# Editing a minibinder against a Paracoccus CAP domain

The target is a CAP domain-containing protein from Paracoccus, possibly just one domain of it.

Target sequence: MGRGHIQTLLIAAWLALPPQSGLPQEASTAQCTPLPPERLSAALQIINRSRSAQGASPLSLHPVLVQAASQQACRMAWQGRLDHGSPPSQRLRSMGYRTSIAAENIGVGPRDENTMVATWMQSPPHRANLVNGRLRDAGLAWAIAANGQTYWALILAAPR

The starting design is a 63-residue minibinder: MEIIKVKLKDEIVEMTKEEFKEFLKFMQENVGLDFDEEGIKELVENGDDYLYEDYEEFIKSKK

A model of the two together, with the target as the first chain:
Amino acid sequence: MGRGHIQTLLIAAWLALPPQSGLPQEASTAQCTPLPPERLSAALQIINRSRSAQGASPLSLHPVLVQAASQQACRMAWQGRLDHGSPPSQRLRSMGYRTSIAAENIGVGPRDENTMVATWMQSPPHRANLVNGRLRDAGLAWAIAANGQTYWALILAAPR
Amino acid sequence: MEIIKVKLKDEIVEMTKEEFKEFLKFMQENVGLDFDEEGIKELVENGDDYLYEDYEEFIKSKK
Repeated sequence: MGRGHIQTLLIAAWLALPPQSGLPQEASTAQCTPLPPERLSAALQIINRSRSAQGASPLSLHPVLVQAASQQACRMAWQGRLDHGSPPSQRLRSMGYRTSIAAENIGVGPRDENTMVATWMQSPPHRANLVNGRLRDAGLAWAIAANGQTYWALILAAPR
Repeated sequence: MEIIKVKLKDEIVEMTKEEFKEFLKFMQENVGLDFDEEGIKELVENGDDYLYEDYEEFIKSKK
């Protein structure tokens, strides 16, 4: 007949924050730290000296291209592969930078930007991208893979 | 069959439409250089002073 059971269930709010949803941080242990602005500027000055010698206009750093270079270097470091993947003009367009021509130099191994640029200058197809007078904007980045290997991306483009 | 004539540096090179598409793909995959549709039109109409060595490498790769 009676139902006099009062059970107070204390809901223990163990709101231990759930693991951060979405992309895991450092899952591959790649380090995708931006180059300091002074090192970006120094690398660009080296490239622009070579461009001036050929009568090409100087490149300007562009934040969208820096971001695109960072994503690319980071992707290569995570994958441990040196490849261009999708076309650079398509990647730039998806980030709001419209371009009729884009170029990308990639590399693996150098531990500083001066060595990376010098290596590209000694490779004819990479040098051609660096001094191509149709290009106006640039972005450079690197990343360090879990095994300590460095990956670099330089993206060049002309705005539409 | 359509022949595309492109001025590369001091040379006019001739390619079929199919060869030109292969050249564009070669540049994207091996050089990291690509164009949108308007960029391709500009390349064909105005030429380019920087691609002749890429074209030579492309021709060598077909042999």

The binder lays its third strand alongside the target, where the backbones of binder Gly32, Asp34 and Asp36 hydrogen-bond to target Glu104, Ala102 and Ser100, respectively. Its first helix touches the target's Pro87 and Pro125, its acidic side chains reach the target's Arg134 and Arg160, and its third helix rests Tyr50 against a target loop.

Every statement about binding comes from a prediction, and the structures too are computed rather than measured. Each variant is compared with the parent sequence, meaning the best design up to that point. Edited positions always belong to the binder.

## 1. Gly32 to Leu and Asp36 to Pro

This variant is predicted to be a far weaker binder than the parent sequence and is dropped. It cannot be placed reliably on the target. Both original residues make backbone hydrogen bonds, to target Glu104 and Ser100, and Asp36 also forms a salt bridge with target Arg160. Leucine may crowd the glycine's site, and proline lacks a backbone NH, so either edit could be responsible.

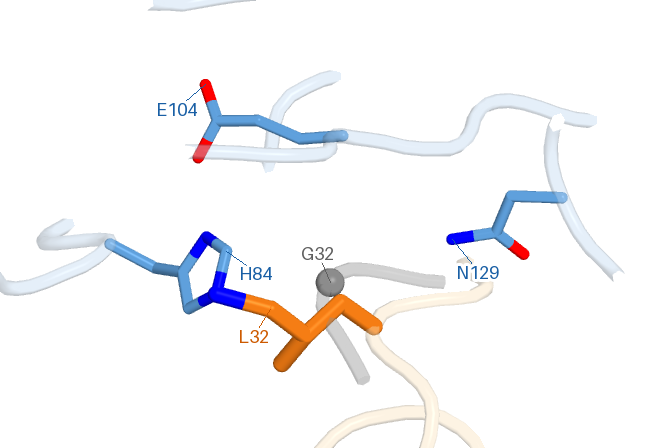
Gly32 to Leu near target His84, Glu104 and Asn129, with the old side chain gray, the new one orange and target residues blue. The close-ups each come from a single predicted structure, whose polar contacts are dashed; a bond that most other predictions lack is treated as absent in the text.

## 2. Gln28 to Tyr and Glu38 to Gln

The prediction is a regression, so the parent sequence stays. Gln28 rests on target Pro87, whereas tyrosine spreads across Ser86 to Pro88 and hydrogen-bonds to the backbone of Gly85 and Ser86. However, neutral Gln38 nearly loses target Arg160, and binder Glu42 gives up its salt bridge to target Arg134. Those losses may outweigh the ring's added contact.

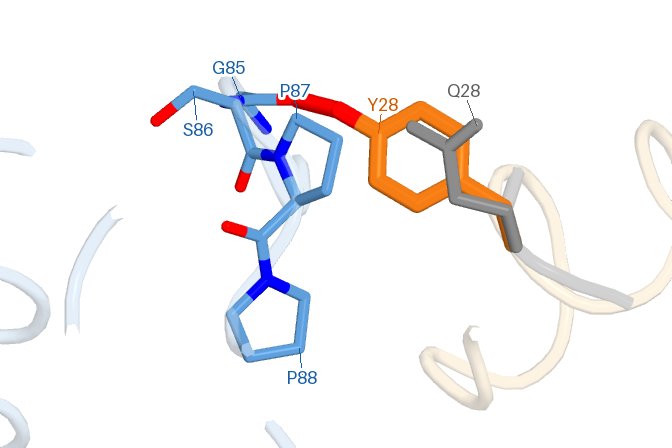
Gln28 to Tyr beside target Gly85, Ser86, Pro87 and Pro88.

## 3. Asp34 to Glu and Glu42 to Leu

One would expect this variant to bind far more weakly, and it is discarded. No dependable bound arrangement emerges. Asp34 normally nestles against target Pro87 and Pro88 and hydrogen-bonds to Ser89, including its backbone, while Glu42 pairs with target Arg134. One edit lengthens a closely fitted side chain and the other removes a charge; this variant cannot separate their effects.

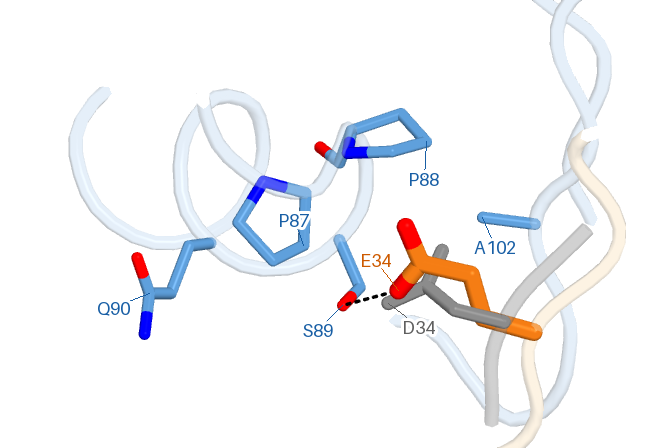
Asp34 to Glu with target Pro87, Pro88, Ser89 and Ala102.

## 4. Thr16 to Ser and Asp54 to Glu

The modelled interaction keeps about the strength of the parent sequence, which is retained. Neither threonine nor serine at position 16 makes lasting contact with the target. In the third helix, Asp54 only grazes target Pro125, and the longer glutamate merely brushes Pro124, Pro125 and Ala128. A charged tip probably has little to offer this nonpolar patch.

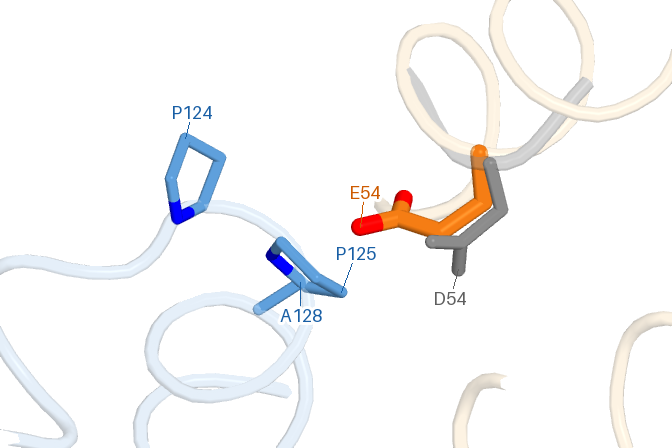
Asp54 to Glu near target Pro124, Pro125 and Ala128.

## 5. Tyr50 to Pro

In terms of predicted binding, this is neither a gain nor a loss, and it is not adopted. Tyrosine lies against target Asn132 and Gly133 and hydrogen-bonds to the Gly133 backbone, while proline just skims target Ala128. The contacts alone do not explain why that loss costs so little.

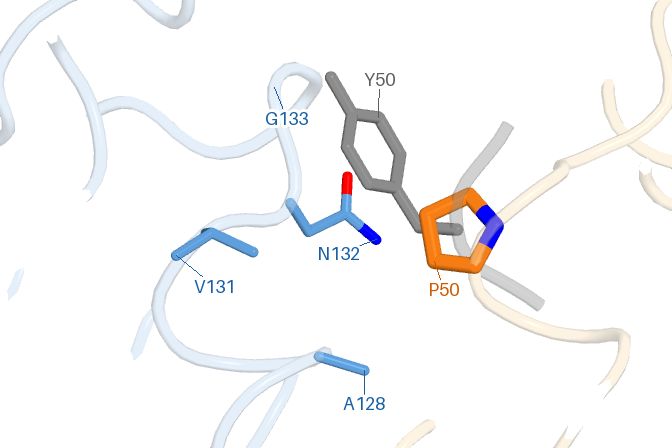
Tyr50 to Pro with target Ala128, Val131, Asn132 and Gly133.

## 6. Leu33 to Pro

Here the computed binding is far weaker, and the parent sequence stands. Leu33 sits in the pairing strand against target Ile101 and Ala103; with proline, the docking becomes uncertain. Proline both shortens the hydrophobic side chain and constrains the backbone, which probably distorts the strand.

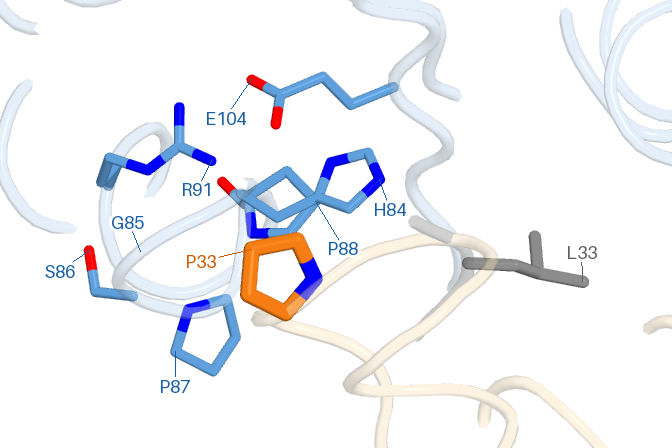
Leu33 to Pro, laid onto the earlier design's pose, near target His84, Pro87, Pro88 and Glu104.

## 7. Val31 to His

The prediction is an improvement, and this variant becomes the parent sequence. Both residues, at the end of the first helix, lie against target Pro125 and make a backbone hydrogen bond to target Asn129. The unchanged contacts do not explain the gain, although a flat histidine ring may cover a proline better than valine does.

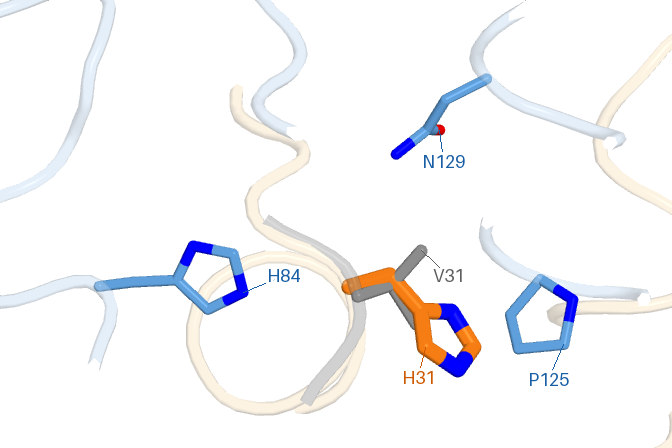
Val31 to His with target His84, Pro125 and Asn129.

## 8. Tyr50 to Pro

With His31 in place, one would expect this variant to bind more weakly, so it is set aside. Tyrosine still leans on target Asn132 and Gly133, but proline now finds no stable contact. The same edit was neutral in variant 5, which suggests that its effect depends on the surrounding design.

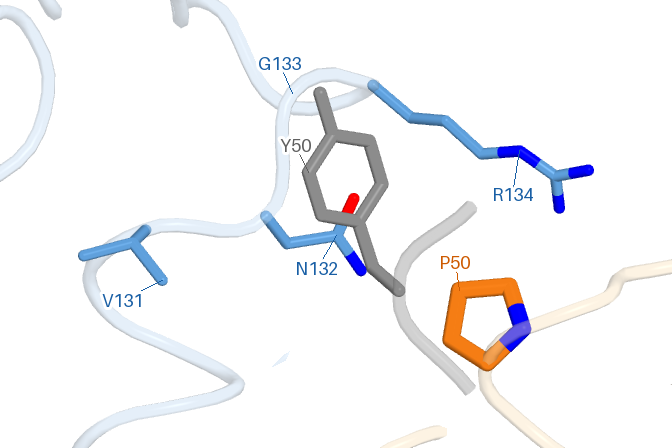
Tyr50 to Pro beside target Val131, Asn132, Gly133 and Arg134.

## 9. Asp34 to Glu

The modelled interaction loses a great deal of strength, and Asp34 stays. Glutamate preserves the packing on target Pro87 to Ser89 and the hydrogen bonds to Ser89 and Ala102. Binder Glu38 even gains a salt bridge to target Arg160. These contacts do not account for the loss; perhaps the extra methylene fits only with strain. This edit alone could explain variant 3.

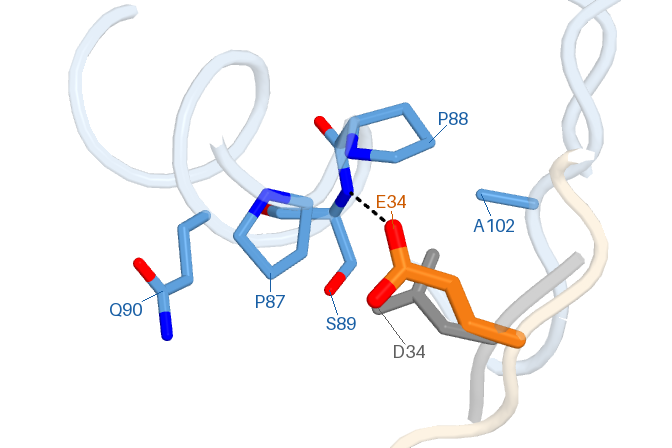
Asp34 to Glu against target Pro87, Pro88, Ser89 and Ala102.

## 10. Asp34 to Val

For predicted binding, this is a large step backward and is not kept. Valine maintains the backbone bond to target Ala102 and touches Pro88 and Ser89, but loses Pro87 and the hydrogen bonds to Ser89. Taken with the glutamate result, this suggests that the site needs both aspartate's polar group and its short reach.

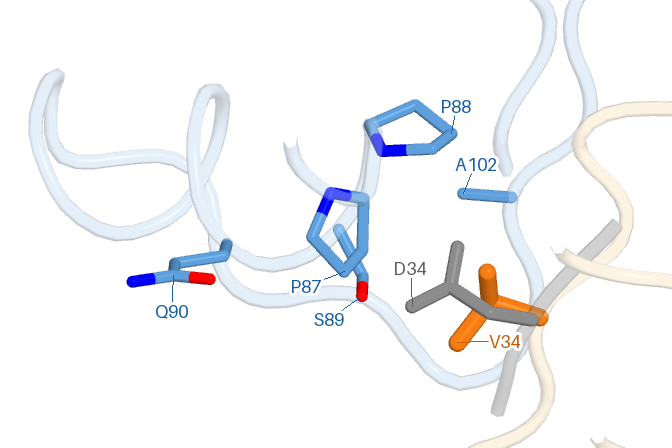
Asp34 to Val with target Pro87, Pro88, Ser89 and Ala102.

## 11. Asp36 to Glu and Glu42 to Gln

This variant is predicted to be the weaker binder, leaving the parent sequence in place. In that parent, Asp36 forms salt bridges with target Arg93 and Arg160. Glutamate keeps Arg93 and the Ser100 backbone bond and reaches Ser89 and Thr99, but lets go of Arg160. Gln42 forfeits the salt bridge to target Arg134, and binder Asp34 slips off target Pro87. Weaker charge pairing is a plausible cause, though neither edit is tested alone.

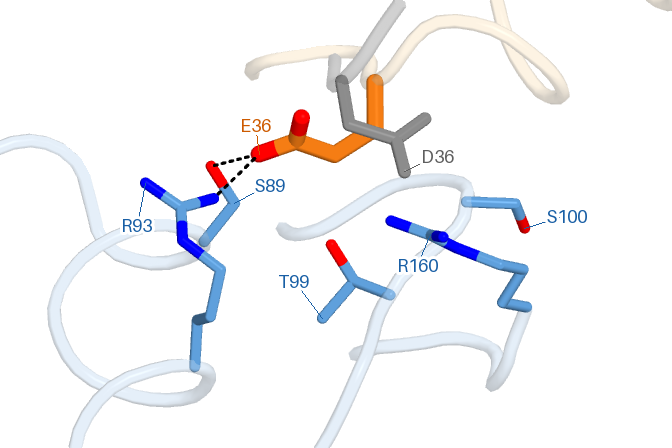
Asp36 to Glu among target Ser89, Arg93, Thr99, Ser100 and Arg160.

## 12. Phe35 to Pro

The prediction is a severe regression, and the edit is discarded. Phe35 presses on target Ile101, while the proline variant has no convincing bound position. As at position 33, proline probably disturbs the strand whose backbone pairs with the target.

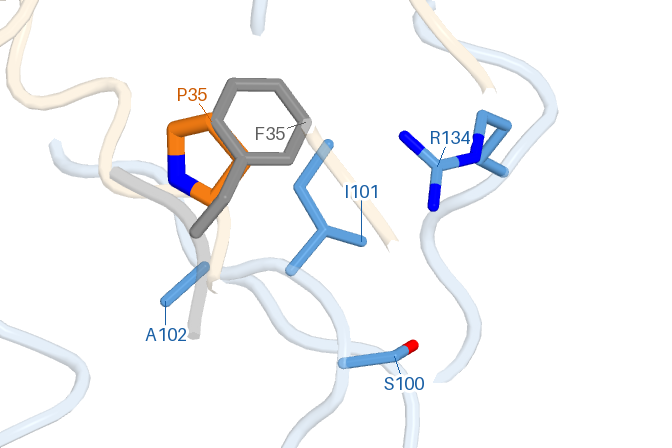
Phe35 to Pro near target Ser100, Ile101, Ala102 and Arg134.

## 13. Asp34 to Ile

One would expect far weaker binding from this variant, so Asp34 remains. The complex cannot be modelled reliably. Isoleucine generally suits strands, but like valine it is branched and nonpolar, and its side chain cannot replace aspartate's hydrogen bonding to target Ser89.

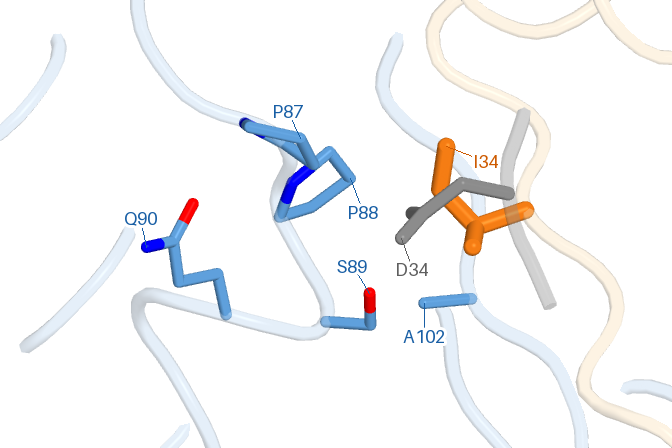
Asp34 to Ile beside target Pro87, Pro88, Ser89 and Ala102.

## 14. Asp34 to Phe and Asp36 to Lys

The predicted interaction loses much of its strength, and neither edit is kept. Again the binder's placement is uncertain. Phenylalanine puts a bulky ring where aspartate bonds to target Ser89, and lysine puts a positive charge where aspartate pairs with target Arg93 and Arg160. Crowding, repulsion or both could be at work.

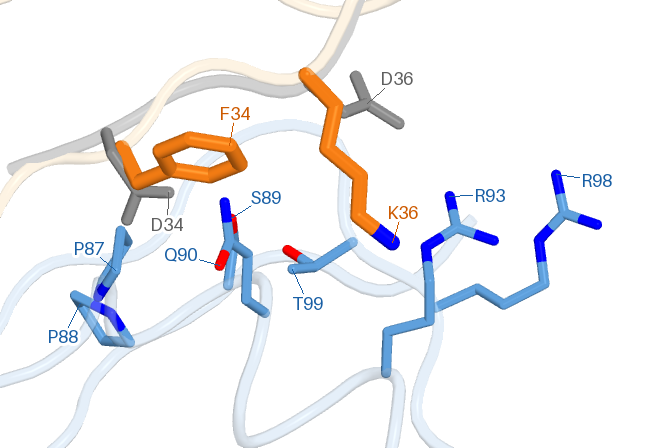
Asp34 to Phe and Asp36 to Lys, laid onto the earlier design's pose, near target Pro88, Ser89, Arg93 and Thr99.

## 15. Asp54 to Met

In terms of computed binding, this is an improvement, and Met54 joins the parent sequence. Aspartate here has no persistent contact, whereas methionine settles onto target Pro125. Since glutamate made little difference in variant 4, the gain probably comes from nonpolar character more than from length alone.

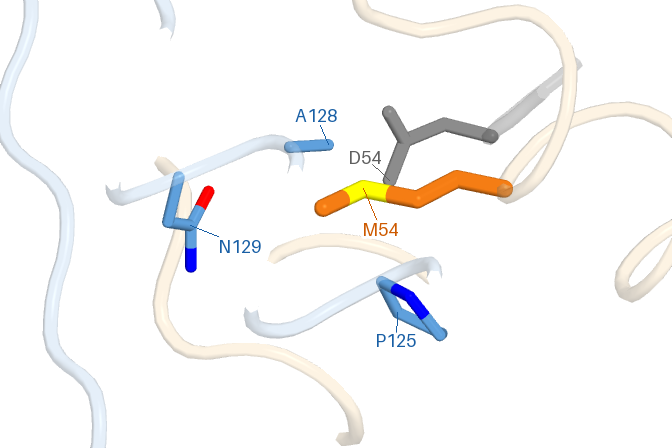
Asp54 to Met with target Pro125, Ala128 and Asn129.

## 16. Asp48 to Asn and Tyr50 to Pro

This variant is predicted to be the stronger binder, and both edits are carried forward. Position 48 trades a salt bridge with target Arg134 for a hydrogen bond to target Asn132. Tyrosine's contacts along target Val131 to Gly133 give way to proline resting on Ala128 and Asn132. Binder Glu42 gains packing on target Arg134, while binder Asp34 loses target Pro87.

Proline alone was neutral or harmful before. Asn48 or the newly present Met54 may help it sit closer, but neither edit in this pair can claim the credit.

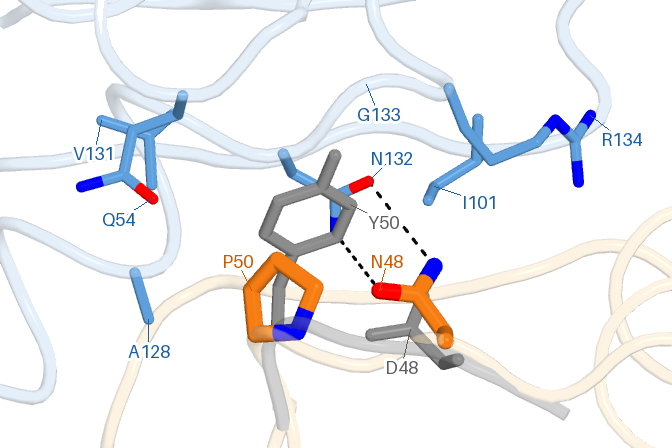
Asp48 to Asn and Tyr50 to Pro with target Ala128, Val131, Asn132 and Arg134.

## 17. Phe35 to Met and Glu38 to Leu

The prediction is an improvement, making this the new parent sequence. Methionine takes over phenylalanine's contact with target Ile101. Leucine surrenders a salt bridge to target Arg160 and only grazes it and Ser100. The contacts offer no clear reason for the gain. Flexible methionine might fit better, or leucine might stabilize the binder's second helix.

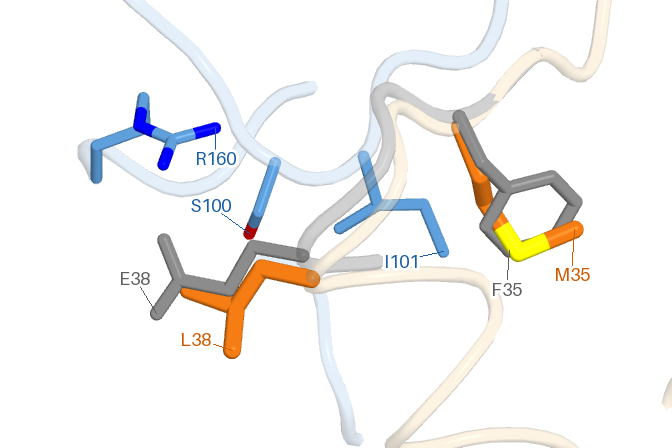
Phe35 to Met and Glu38 to Leu near target Ser100, Ile101 and Arg160.

## 18. Gln28 to Asn and Glu42 to Met

One would expect this variant to bind more weakly, and the parent sequence is retained. The shorter Asn28 scarcely reaches target Pro87, on which glutamine rests. Met42 lies against target Arg134, which glutamate only brushes in this parent, but binder Asp34 loses its packing on target Ser89. Loosening around Pro87 to Ser89 may outweigh the new contact.

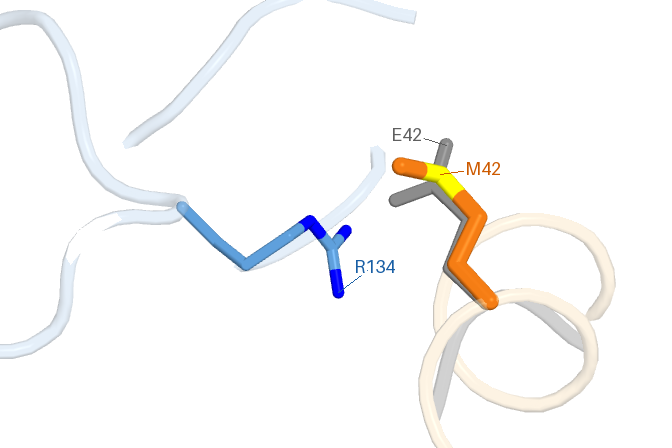
Glu42 to Met beside target Arg134.

## The final design

The best design overall is variant 17: MEIIKVKLKDEIVEMTKEEFKEFLKFMQENHGLDMDELGIKELVENGNDPLYEMYEEFIKSKK

It carries His31, Met35, Leu38, Asn48, Pro50 and Met54, and is predicted to bind far better than the starting design, with a confidently modelled interface. The original strand pairing survives. Binder Glu37 now joins Asp36 at target Arg160, and the binder's third helix runs along target Pro124, Pro125, Ala128 and Val131.

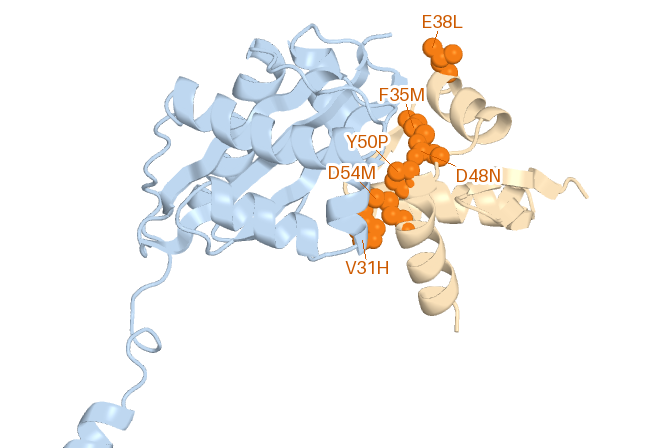
The whole final complex, with the target pale blue, the binder pale orange and the side chains that differ from the start as orange spheres.

## What this target wants from a binder

The predictions favor an intact strand across binder positions 32 to 36, paired with the target backbone at Ser100, Ala102 and Glu104. Aspartate at 34 is the clearest preference, being short and able to hydrogen-bond to target Ser89. Hydrophobic side chains at 33 and 35 suit target Ile101. Gly32 and an Asp36 facing target Arg160 are sensible to keep, though both were changed only alongside other edits.

Around target Pro125, the predictions favor histidine at binder position 31 and nonpolar methionine at 54. Asn48 with Pro50 is favored as a pair near target Ala128, Val131 and Asn132, as is Met35 with Leu38. Gln28 and Glu42 remain, since every variant changing either fared worse, always with a second edit.

The predictions argue against proline in the pairing strand and against longer or nonpolar residues at 34, and they caution against positive charge at 36. They also give little reason to chase contacts for their own sake: some variants add contacts and lose predicted affinity, while others give up a salt bridge and gain it.